The target was an ANR family transcriptional regulator from Pasteurellaceae: MCKGRKMEMNYKELSGLAREVERAGDLSYAASVWHKAAGKAKKEANKQWAVRRAAFCERWCGRIEKEKNNDGAVVTTR

The starting binder was a nanobody (VHH): QLQLVESGGGLVQPGGSLRLSCEASGFTISLYNIGWYRQAPGKQRELVAFIFRSGNTLYADSVKGRFTISRDNAKNTVYLQMNSLRPEDTAIYYCAALKQDDYTIYAYWGKGTPVTVSS

Computed backbone of the complex, before any changes:
């Protein structure tokens, strides 16, 4: 059992995070996480889904005001 | 050397409250995005709550309004206040610190703290 060790996140963990970040409105970070999820997908359908969500987030990113902190969720309701 | 230690789990009746703690050693917790995840027996690990470096938070729908994540930088600790607990909240709760590079996100996982909600 690897306790306290650094481990790469899998598709489920990444896509779950990306979905919640997207729903919170941080589309820049959500796109980044979706791209990483696509890289971990073993099924082509999952890969294509993650790619489409990343593209969606990137397309709409400029319509949401972004906080200065580039590594975290931002308050983007504007 | 990087370690996260969860504590505060236990047995509680439906409607009760627990406060989980995640204490970090070997790194400064405020430099990481930190999440609480949970895993019930026979199920996959799911996101519960997340606090970003900025202090912004997010929650899974199933816990919104009942759980609160917070961070105490002086104690290098992240908390999960769990109120109005339900039997479906029964799981092992894990703290994770996330670090990313250009290709992936890494998680430093704690050992977990069990929470049982039962009458």
């Amino acid at each position: 059992m690897c306790k306290g060790r650094k481990m790469e996140m899998n598709y489920k963990e990444l896509s779950g995070l990306a979905r919640e970040v997207e729903r919170a409105g941080d589309l820049s970070y959500a796109a980044s996480v979706w791209h990483k999820a696509a890289g971990k997908a073993k099924k082509e359908a999952n890969k294509q889904w993650a790619v489409r969500r990343a593209a969606f987030c990137e397309r709409w990113c400029g319509r949401i005001e972004k906080e200065k902190n580039n590594d975290g969720a931002v308050v983007t309701t504007r | 050397q990087l370690q996260l230690v969860e504590s505060g789990g236990g047995l509680v009746q439906p409607g009760g409250s627990l406060r989980l703690s995640c204490e970090a050693s070997g790194f400064t917790i405020s430099l990481y995005n930190i999440g609480w995840y949970r895993q019930a027996p026979g199920k996959q690990r799911e996101l519960v709550a997340f606090i970003f470096r900025s202090g912004n938070t997010l929650y899974a729908d199933s816990v919104k309004g009942r759980f609160t994540i917070s961070r105490d930088n002086a104690k290098n600790t992240v908390y999960l206040q769990m109120n109005s607990l339900r039997p479906e909240d029964t799981a092992i709760y894990y703290c994770a610190a996330l670090k990313q590079d250009d290709y992936t996100i890494y998680a430093y996982w704690g050992k977990g703290t069990p929470v049982t909600v039962s009458s």

The site combined a helical face of the target with a strand running from Arg5 to Glu8. The nanobody's framework and CDR2 lay against target Leu17, Glu20, Val21 and Tyr29. CDR3 ran along the strand, formed backbone hydrogen bonds with target Met7 and Met9, and reached the helical Lys36.

Residues are numbered sequentially along each chain, not by an antibody scheme. All structures and binding changes were computed, and none was confirmed by measurement. Each variant carried one binder edit and was compared with the template, the best design up to that point.

Tyr106 to Thr, in CDR3, left computed binding about the same. The tyrosine had rested against target Lys6, Met7 and Glu8, and the smaller threonine kept Lys6 and Met7. An aromatic ring seemed dispensable here, perhaps because threonine suits an extended backbone. The starting design remained the template.

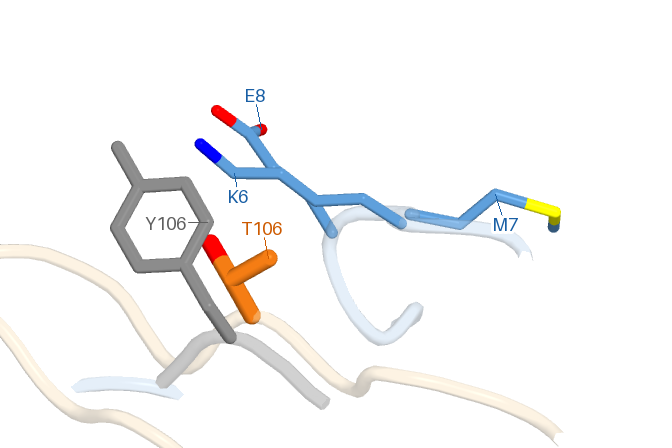
Tyr106 to Thr, with the old side chain in gray, the new one in orange, and target Lys6, Met7 and Glu8 in blue. These views use one predicted model apiece and draw its polar contacts as dashes; the text goes by what most predictions agree on, which may be fewer bonds.

Ser54 to Val, in CDR2, had a neutral predicted effect. Neither side chain held a consistent contact with the target, so the added hydrophobic surface apparently had nothing to cover. Ser54 stayed.

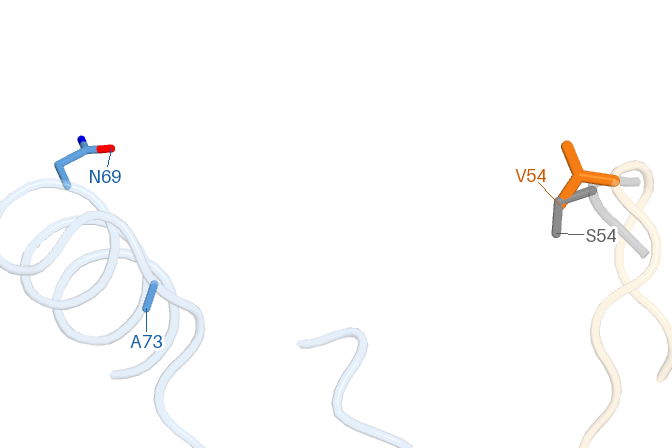
Ser54 to Val, shown with target Asn69 and Ala73.

Ala107 to Trp, in CDR3, underperformed in silico. The alanine had paired its backbone with target Met7 and sat against Met9. The variant could not be placed reliably on the target, so its contacts were unknown. A bulky indole probably did not fit where the backbones ran so close, and alanine was retained.

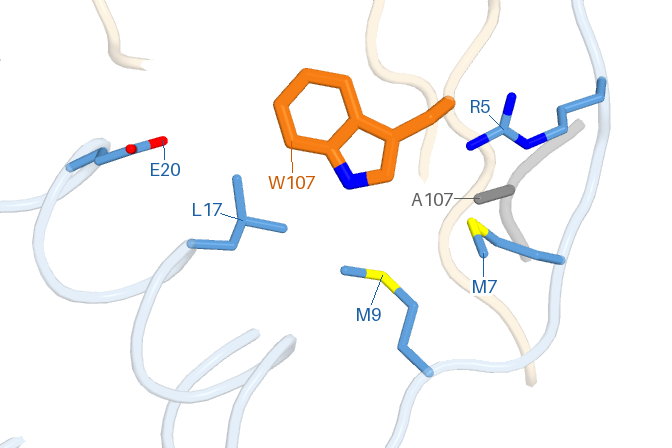
Ala107 to Trp, with target Arg5, Met7, Met9, Leu17 and Glu20.

With Ser54 to Asn, predicted affinity held level. The amide offered more ways to hydrogen bond than serine did, but it found no lasting partner. Together with the valine result, this suggested that the position contributed little to the interface. The template was unchanged.

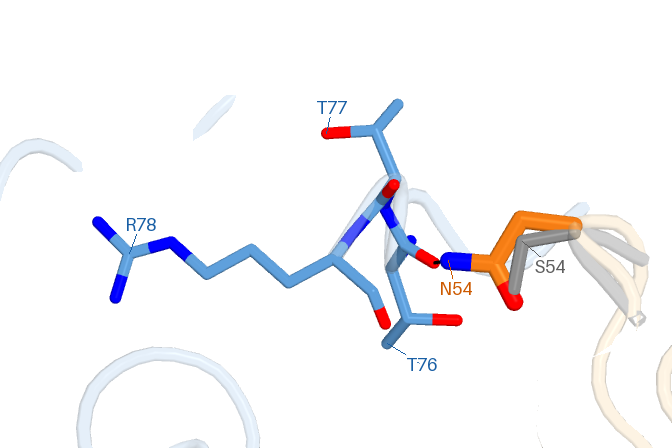
Ser54 to Asn, with the old binder overlaid on the new pose and target Thr76, Thr77 and Arg78 drawn.

Thr104 to Met, in CDR3, made no appreciable difference to computed binding. Methionine leaned on target Glu8 as threonine had, and a longer nonpolar chain presumably offered that acid little. Binder Gln1 also gained a contact with target Cys2, without evident benefit. The edit was set aside.

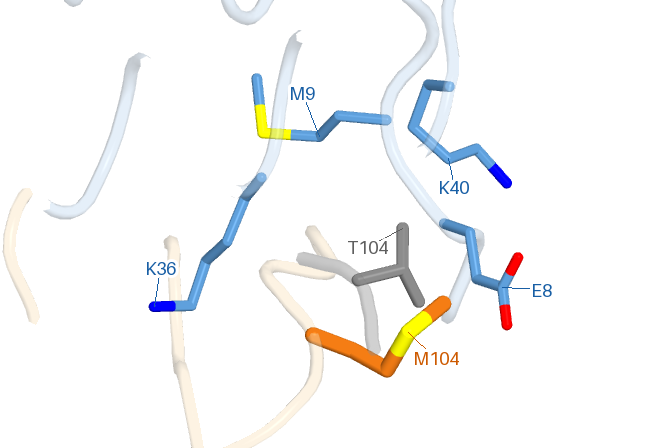
Thr104 to Met, with target Glu8, Met9, Lys36 and Lys40.

The Thr104 to Tyr variant performed on a par with the template in silico and was not kept. The ring also lay against target Glu8 and reached no new partner. The position appeared to accommodate a large side chain without rewarding it.

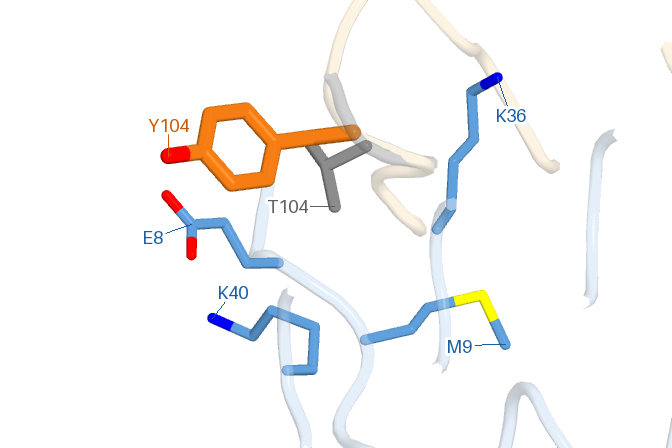
Thr104 to Tyr, shown alongside target Glu8, Met9, Lys36 and Lys40.

Predicted affinity fell with Tyr106 to Arg. Tyrosine had lain along target Lys6 through Glu8, whereas the arginine variant gave no dependable model of the complex. Since threonine had been tolerated, loss of the ring alone was an unlikely cause. A positive charge beside target Lys6 was a more plausible one, despite the nearby Glu8. Tyr106 stayed.

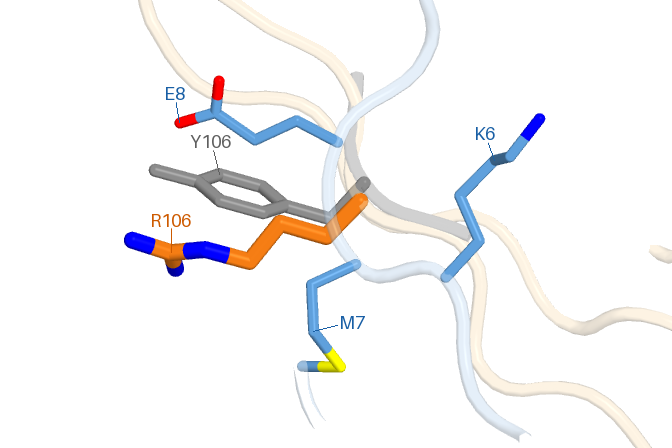
Tyr106 to Arg, with target Lys6, Met7 and Glu8.

Ile105 to Val, in CDR3, was computed to be neutral. Isoleucine had hydrogen bonded to the backbone of target Met9 and nestled among Met9, Leu14, Val33 and Lys36. Valine, a carbon shorter, kept the backbone bond and the Met9 and Leu14 contacts but no longer reached Val33 or Lys36. The retained contacts were apparently enough, though with no gain the template kept isoleucine.

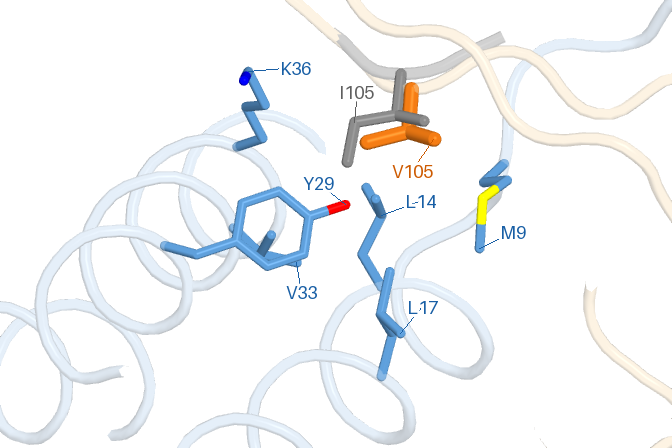
Ile105 to Val, with target Met9, Leu14, Leu17, Tyr29, Val33 and Lys36.

Thr104 to Lys left predicted affinity essentially where it was. Lysine preserved the contact with target Glu8 and added a salt bridge to it. The cost of desolvating and ordering a flexible charged chain may have cancelled the attraction. The edit was not carried forward.

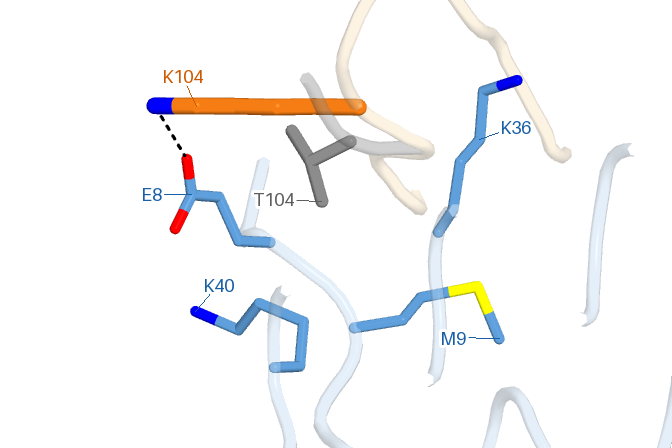
Thr104 to Lys, drawn with target Glu8, Met9, Lys36 and Lys40.

Computed binding went up with Asp101 to Glu, in CDR3. Both acids only grazed target Lys36. Binder Trp109 moved its backbone hydrogen bond from target Gly4 to Arg5, but the same shift had appeared in neutral variants, so the contacts did not explain the gain. This variant became the template.

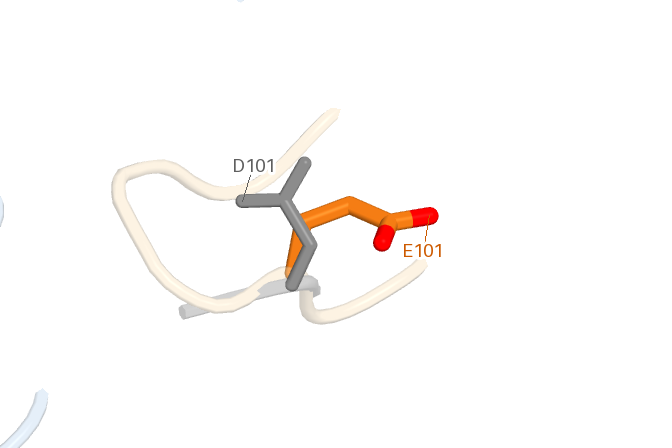
Asp101 to Glu, with no target residue near enough to be drawn.

Gln100 to Val, in CDR3, had a strongly negative predicted effect. In the Glu101 template, the glutamine hydrogen bonded to target Tyr29 and Ser32 and lay against Lys36. No trustworthy arrangement emerged for the variant. Valine's short nonpolar side chain cannot make those bonds, which likely made it a poor match for this polar patch. The edit was dropped.

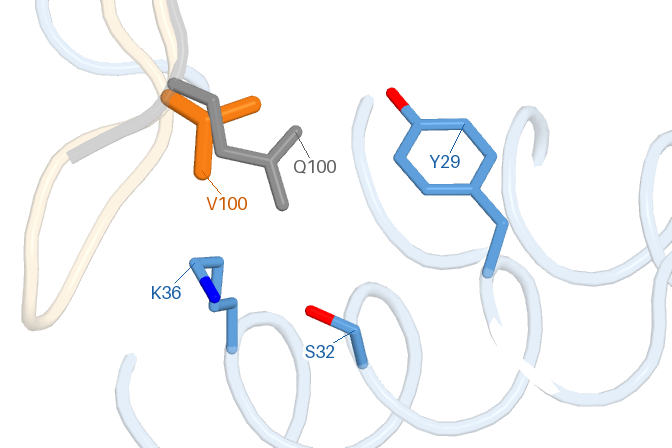
Gln100 to Val, with target Tyr29, Ser32 and Lys36.

Tyr108 to Ala, at the end of CDR3, sent computed binding down sharply. The ring had covered target Lys6, and without it the binder's placement became uncertain. An aromatic face can shelter the long aliphatic part of a lysine as a methyl group cannot, and the ring may also have supported the shape of the loop. Tyr108 was retained.

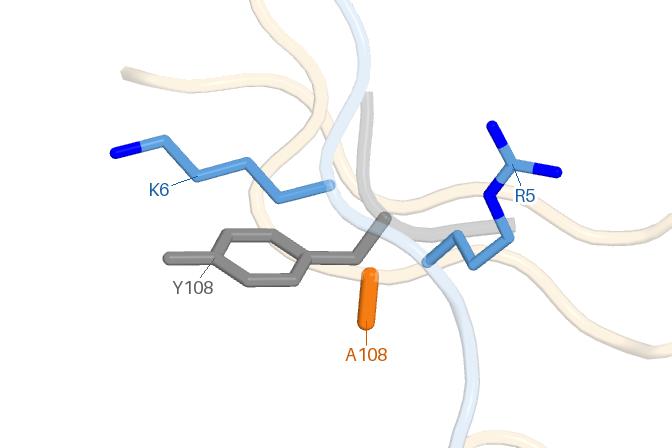
Tyr108 to Ala, with the variant overlaid on the earlier design's pose and target Arg5 and Lys6 drawn.

Ile105 to Leu was computed to be unfavorable. Isoleucine had fitted among target Met9, Leu14, Val33 and Lys36, but the leucine variant could not be modelled there with confidence. The tolerance of valine suggested that shape mattered more than size. Valine and isoleucine both branch at the beta carbon, which suits strand pairing, while leucine branches farther out. The template kept Ile105.

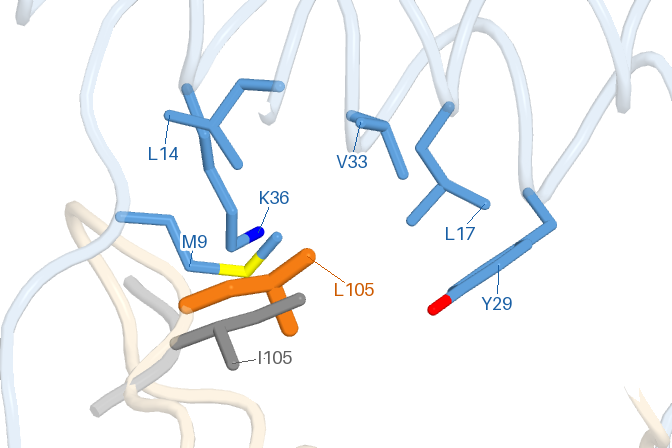
Ile105 to Leu, shown with target Met9, Leu14, Leu17, Tyr29, Val33 and Lys36.

Thr104 to Asp underperformed the template in silico. The residue gave up its contact with target Glu8 and formed a salt bridge with Lys36. Next to it, binder Ile105 lost its backbone bond to target Met9 and its packing against Met9 and Leu14. Repulsion from Glu8 and attraction to Lys36 may have pulled the loop out of place, which would also fit the tolerance of Met, Tyr and Lys here. Threonine stayed.

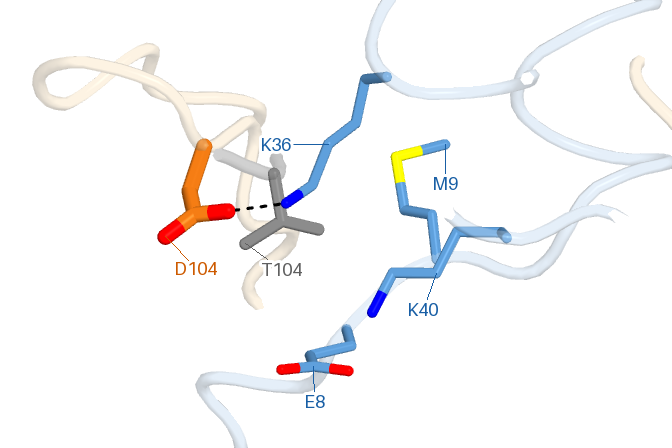
Thr104 to Asp, with target Glu8, Met9, Lys36 and Lys40.

For Lys99 to Glu, in CDR3, the predicted effect was positive. The binder's lysine had sat close to the like charge of target Lys6, and glutamate formed a salt bridge with that same residue. Replacing a repulsion with an attraction was the likely source of the gain. Glu99 joined Glu101 in the template.

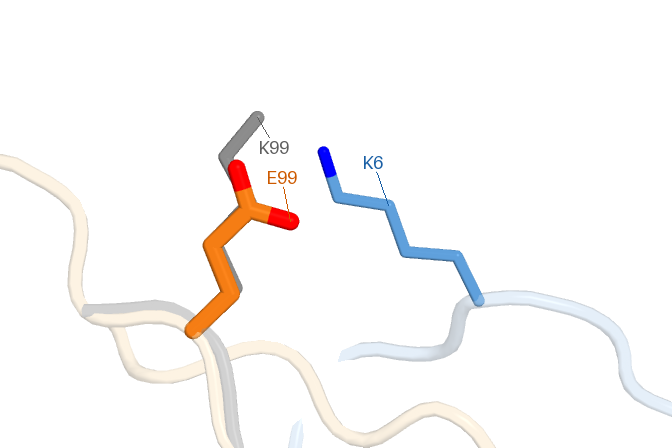
Lys99 to Glu, with target Lys6.

With Gln100 to Asp, predicted affinity rose sharply. In this template the glutamine made only glancing contact with target Tyr29 and Lys36. Aspartate settled against Tyr29, hydrogen bonded to it and formed a salt bridge with Lys36. A carboxylate can serve both a hydroxyl and an amine, which plausibly explained the contrast with valine. Elsewhere, binder Leu58 reached target Ala24 and binder Tyr106 hydrogen bonded to target Glu8, while binder Trp109 lost contact with target Glu13. The edit was kept.

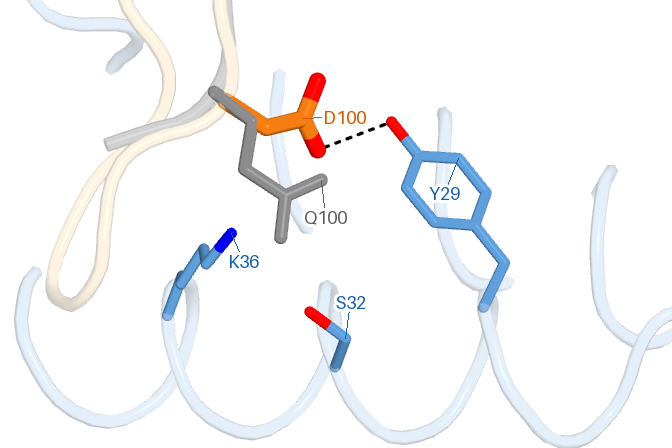
Gln100 to Asp, with target Tyr29, Ser32 and Lys36.

The best design overall combined Lys99 to Glu, Gln100 to Asp and Asp101 to Glu. It far outperformed the starting nanobody in silico, and its interface was predicted with confidence.

Its sequence was: QLQLVESGGGLVQPGGSLRLSCEASGFTISLYNIGWYRQAPGKQRELVAFIFRSGNTLYADSVKGRFTISRDNAKNTVYLQMNSLRPEDTAIYYCAALEDEDYTIYAYWGKGTPVTVSS

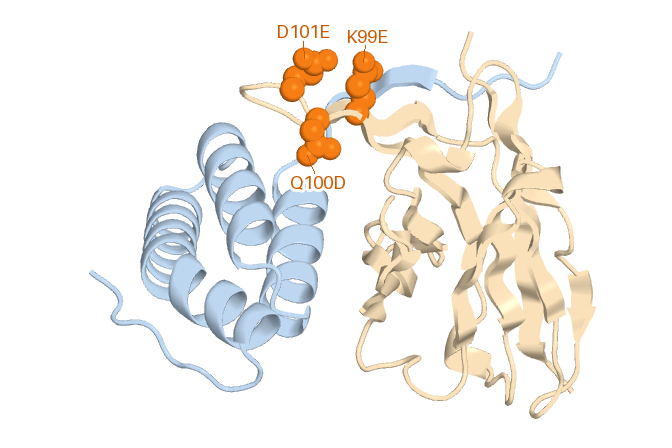
The whole final complex, with the target in pale blue, the binder in pale orange and the side chains that differ from the start as orange spheres.

Against this target, the predictions favored an acidic stretch in CDR3 facing the target's lysines. Binder Glu99 paired with target Lys6, and binder Asp100 engaged target Tyr29 and Lys36. Glutamate was preferred to aspartate at 101, for reasons that remained unclear. Along the target strand, they favored a beta-branched hydrophobic residue at binder position 105, a small one at 107 and the aromatic tyrosine at 108, with the backbones of 105, 107 and 109 bonded to target Met9, Met7 and Arg5. Binder Leu47, Phe50, Phe52 and Leu58 covered the helical face and Asp61 paired with target Arg23, though these positions were never varied.

The edits at 54 and the nonacidic edits at 104 brought no computed benefit, even when a salt bridge formed. The predictions argued against valine at 100, aspartate at 104, leucine at 105, arginine at 106, a bulky ring at 107 and removal of the ring at 108.